Improving a minibinder against a DNA-directed RNA polymerase subunit

The target was a DNA-directed RNA polymerase subunit from Sordariomycetes.

Target sequence: MFFLYNMERRVTLHPSYFGRNMHELVTSKLLKDVEGTCAGSYYIISIMDTFDISEGRILPSSGLAEFTVGYRAVVWRPFKGETVDAVVYSINPQGFFAQAGPLRLFVSAHLIPSDIKWDPNATPPQFTNNEDTVIEPGTHVRVKIIGTRTEVGEMWAIGSIKEDYLGLVRSSEPRASKTSEAEADEAKSDETMADESESVATESVTLADEAESVATLAGESESDVTMADESMADGA

Starting binder sequence: DSESREKLINLLIRLPEDYLYYYVNQDYEEYERKLRETLEEVKSVDVGSELEEYKNQIIKMTERMIKRAQRRKREQ

All structures and binding outcomes here were computed predictions, not laboratory measurements.

The first candidate, R5K/E53L/Q57L/R64Q, scored far below the starting design. It yielded no reliable pose, so only the old contacts offered clues. In the binder's third helix, Q57 had rested on target M48, and R64 had hydrogen-bonded to the backbone of target I47. The shorter, uncharged glutamine may have been a poor substitute for that arginine.

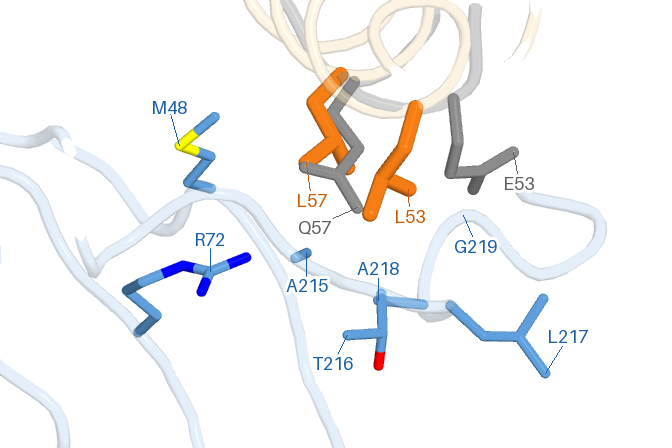
Q57L and E53L laid onto the earlier pose near target M48 and R72, with old side chains gray, new ones orange and target residues blue. The close-ups each come from a single predicted structure, whose polar contacts are dashed; some don't hold up in repeat predictions, and the text doesn't count them.

R5E/D18T/Y21M, all in the first helix, was expected to hurt binding, and the starting design stayed. In a shifted pose, position 5 lost its hydrogen bond to the backbone of target A211, and neutral T18 could not keep the salt bridge to target R175. M21 only grazed target K178, probably too little to compensate.

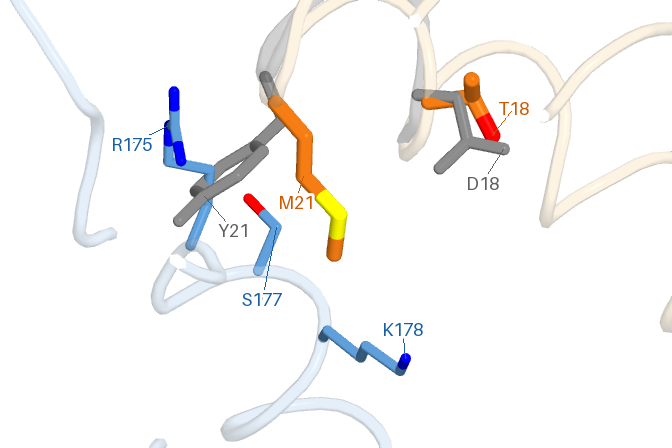
Y21M and D18T near target R175 and K178, with the old binder laid onto the new pose.

P16G/E17N/Y54F/Q76E was predicted to be beneficial and became the running best. Binder Y54 had contacted target M48 and hydrogen-bonded to target E210. Without the hydroxyl, F54 lay against target L4 and M48, a nonpolar setting suited to phenylalanine. G16 touched the target less than proline had, N17 stayed on target F2, and E76 made no lasting contact. As the pose moved, binder R64 gained a salt bridge to target E35. No single mutation could be credited.

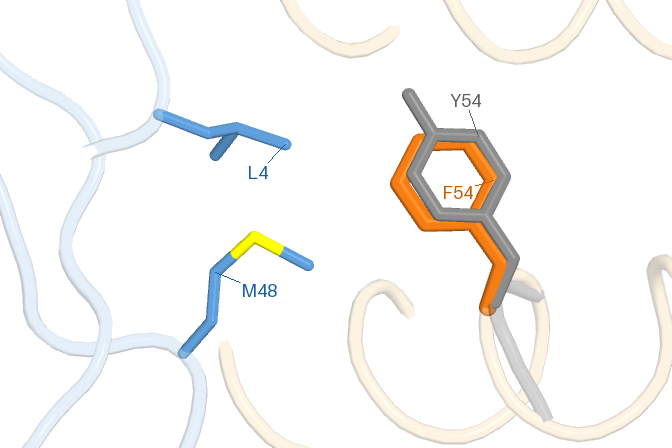
Y54F beside target L4 and M48, with the old binder laid onto the new pose.

G16P/D18Y/F54L scored far below the running best and was dropped. Proline restored packing on target F2, I45 and V74, while Y18 found no partner. The smaller L54, however, lost target L4 and only brushed M48, and binder R64 lost its salt bridge. Recovered packing in the first helix apparently did not offset a looser third helix.

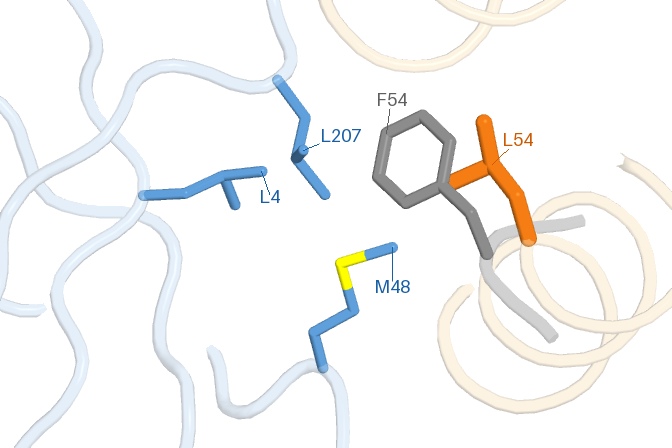
F54L with target L4, M48 and L207.

E6R/I9L/N10Q/K34R was expected to help, and it took over as the running best. The contacts did not explain why. Position 9 lost its packing on target L207 and E210, R6 and Q10 only skimmed the target around A184 to K188, and R34, in the second helix, sat near the like charge of target R175.

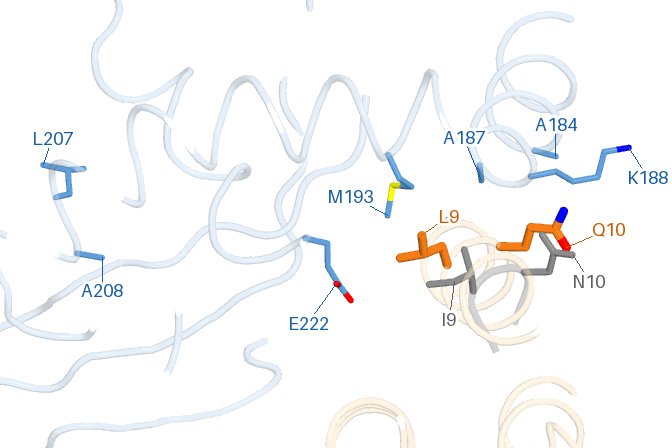
I9L and N10Q with target A184, A187 and L207.

R6L/L12E/Y19F was predicted to be strongly deleterious, and its pose was uncertain. Binder L12 had packed against target L4 and M48, where glutamate would put a charge among greasy side chains. Y19F also removed the hydroxyl from a binder residue that had hydrogen-bonded to target Y43. Either change could have been costly.

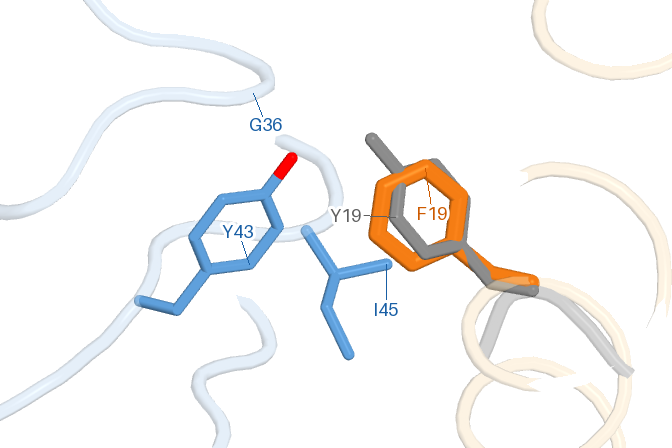
Y19F laid onto the earlier pose, near target Y43 and I45.

L20Y/R34E/R64G also fell far below the running best, with no dependable pose. Binder L20 had fitted among target F2, W76 and P102, a spot that may not suit a larger, more polar ring. Glycine, which tends to destabilize helices, erased the side chain through which R64 had reached target L31, E35, S46 and I47. Any relief of repulsion at position 34 did not rescue the candidate.

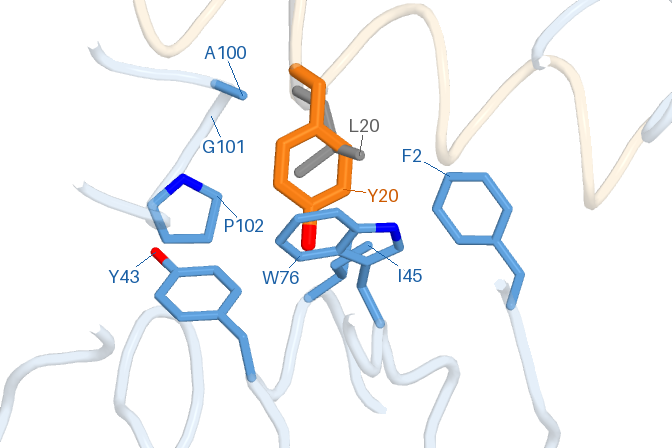
L20Y laid onto the earlier pose, among target F2, W76 and P102.

R5L/R6K/I13V was predicted to be neutral, so the running best was unchanged. V13 still packed on target F2 despite being smaller than isoleucine, and positions 5 and 6 remained marginal to the interface. Binder L9 picked up target A201 while binder M65 let go of target S46, perhaps an even trade.

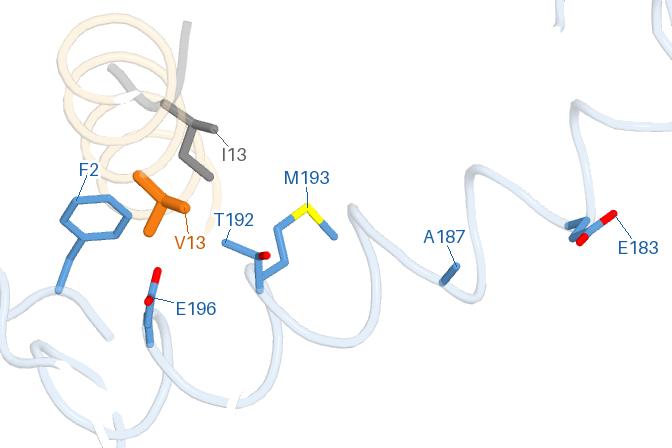
I13V with target F2 and M193.

Q10M/Y19M/Y21R/M61N was expected to hurt badly and could not be placed confidently on the target. In the binder, M61 had spanned target S46, I47, M48 and V74, a largely nonpolar surface that a short, polar asparagine would probably cover poorly. Y19 lost both its ring and its hydroxyl, and Y21, which had leaned on target D85, was replaced too.

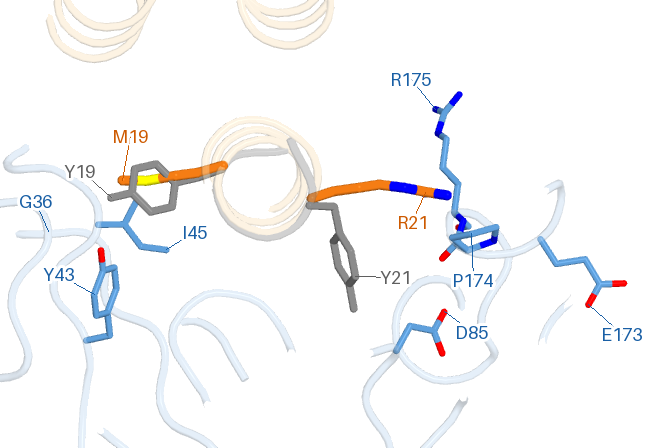
Y21R and Y19M laid onto the earlier pose, near target Y43, I45 and D85.

R6W/Y19F/M61L scored far below the running best. W6 gained packing on target A184 and A187 and a backbone hydrogen bond, but the established interface thinned. F19 still lay on target Y43 and I45, without the hydrogen bond. Branched L61 kept target S46 and M48 but missed I47 and V74, suggesting that methionine's reach mattered as well as its greasiness. Binder R64 again parted from target E35.

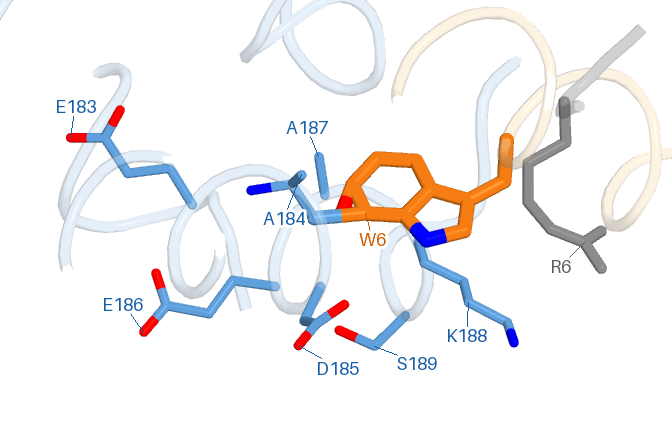
R6W with target A184, A187 and K188.

Q10H/I13L/Y19M/F54L was predicted to be highly deleterious. H10 made no stable contact and L13 remained on target F2. M19 kept target I45 but lost Y43, L54 again only brushed target M48, and binder R64 lost its bonds to target E35 and S46. Every candidate so far that replaced Y19 or F54 had fared much worse, implicating those rings, although neither was changed alone.

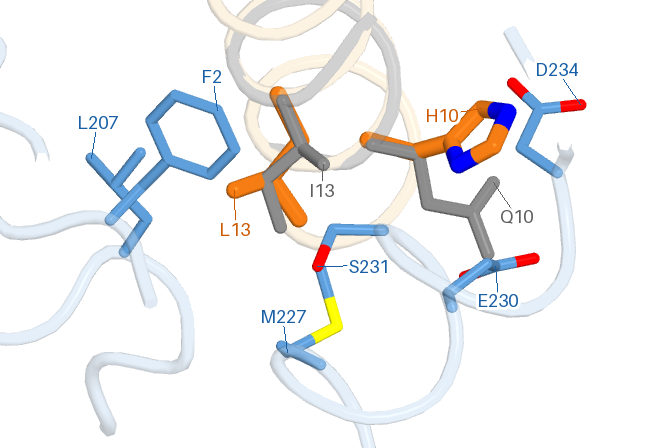
I13L and Q10H with target F2 and L207, the old binder laid onto the new pose.

L12I/Y22A/E30D scored above the running best and replaced it. Binder I12 stayed on target M48 and exchanged L4 for V74 and M193. A22 gave up only a glancing contact with target R175, and D30 lay outside the interface. In the shifted pose, binder Y23 settled onto target Y43, G101 and P102, while binder L20 left P102 and Y21 left target D85. The gain may have come from this repacking as a whole.

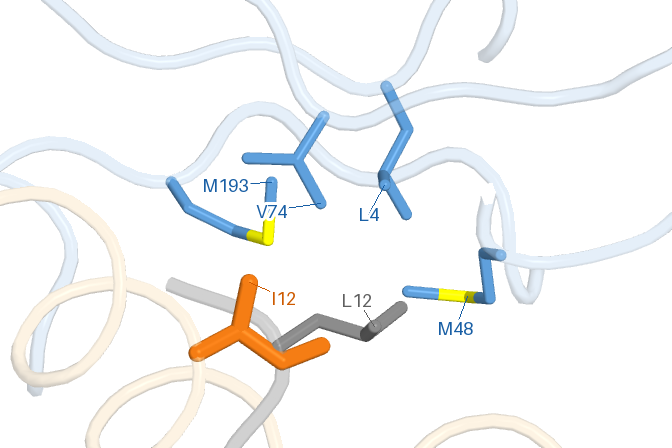
L12I among target L4, M48, V74 and M193.

R6K/L9V/Y23A/Q57N was expected to hurt and was not kept. Binder N57 preserved the packing on target M48 and the hydrogen bond to target D49, and position 6 stayed free. The likelier costs lay in the first helix: V9 no longer reached target M193, A23 retained only a light touch on target G101, and binder L20 and V24 both lost G101.

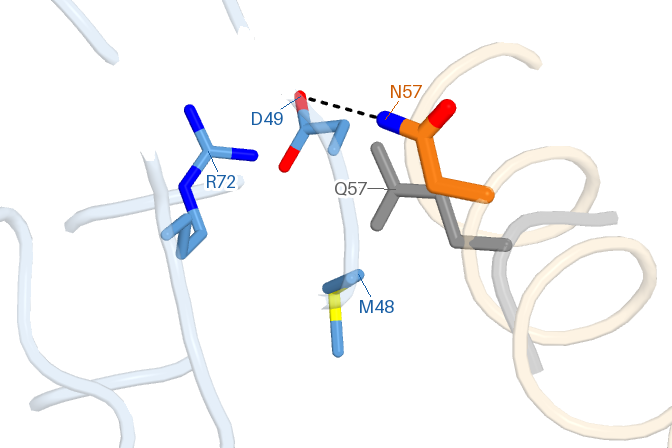
Q57N beside target M48, D49 and R72.

I12M/I13F/G16L/L20I scored far below the running best and gave no trustworthy pose. All of these positions lay on the face of the first helix that met target F2, I45, M48 and V74. The new residues were hydrophobic, so shape was the more plausible problem, with added bulk at 13 and 16 and altered branching at 12 and 20.

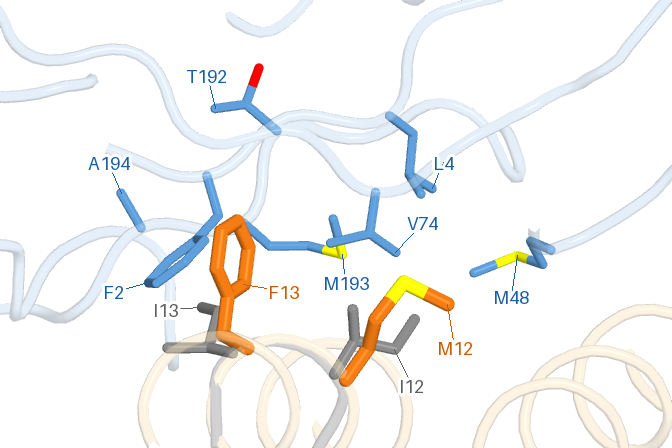
I13F and I12M laid onto the earlier pose, near target F2, M48, V74 and M193.

R6H/K7R/L20Q/I58Y was predicted to be severely deleterious, again without a settled pose. Binder R6 and K7 had made no lasting contact, so suspicion fell on the other mutations. Q20 would bring a polar amide against target F2 and W76, and Y58 would put a large ring where isoleucine had only grazed target M48.

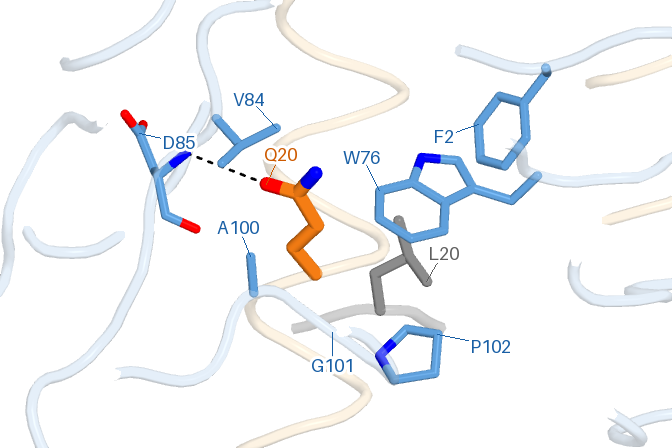
L20Q with target F2, W76 and G101.

The best design overall combined P16G/E17N/Y54F/Q76E, E6R/I9L/N10Q/K34R and L12I/Y22A/E30D. It scored far above the starting design, and its interface was predicted with confidence.

Final binder sequence: DSESRRKLLQLIIRLGNDYLYAYVNQDYEDYERRLRETLEEVKSVDVGSELEEFKNQIIKMTERMIKRAQRRKREE

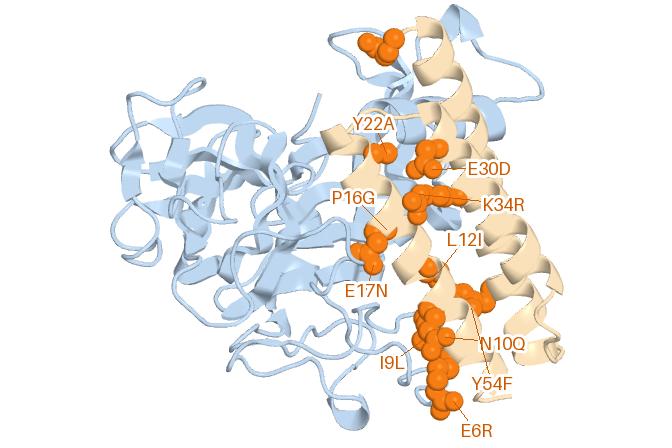
The final complex, with the target pale blue, the binder pale orange and side chains that differ from the start as orange spheres.

For this target, the predictions favored close-fitting nonpolar side chains on the binder's first and third helices, backed by well-placed polar bonds. In the first helix, that meant aliphatic residues at 9, 12 and 13 against target F2, M48, V74 and M193, glycine at 16, and leucine at 20 against target F2 and W76. Tyrosine at 19 supplied both packing and a hydrogen bond to target Y43, while binder Y23 and V24 covered the area around target G101. In the third helix, they favored phenylalanine at 54 on target L4 and M48, an amide at 57 for target D49, methionine at 61 across target S46 to M48 and V74, and arginine at 64 for target E35 and the I47 backbone.

The predictions disfavored charged or polar residues at 12, 20 and 61, extra bulk at 13, 16 and 20, trimming the rings at 19, 23 and 54, and replacing R64. New contacts at the edge did not make up for losses in this core. Because mutations always came in groups, each of these preferences remains an inference.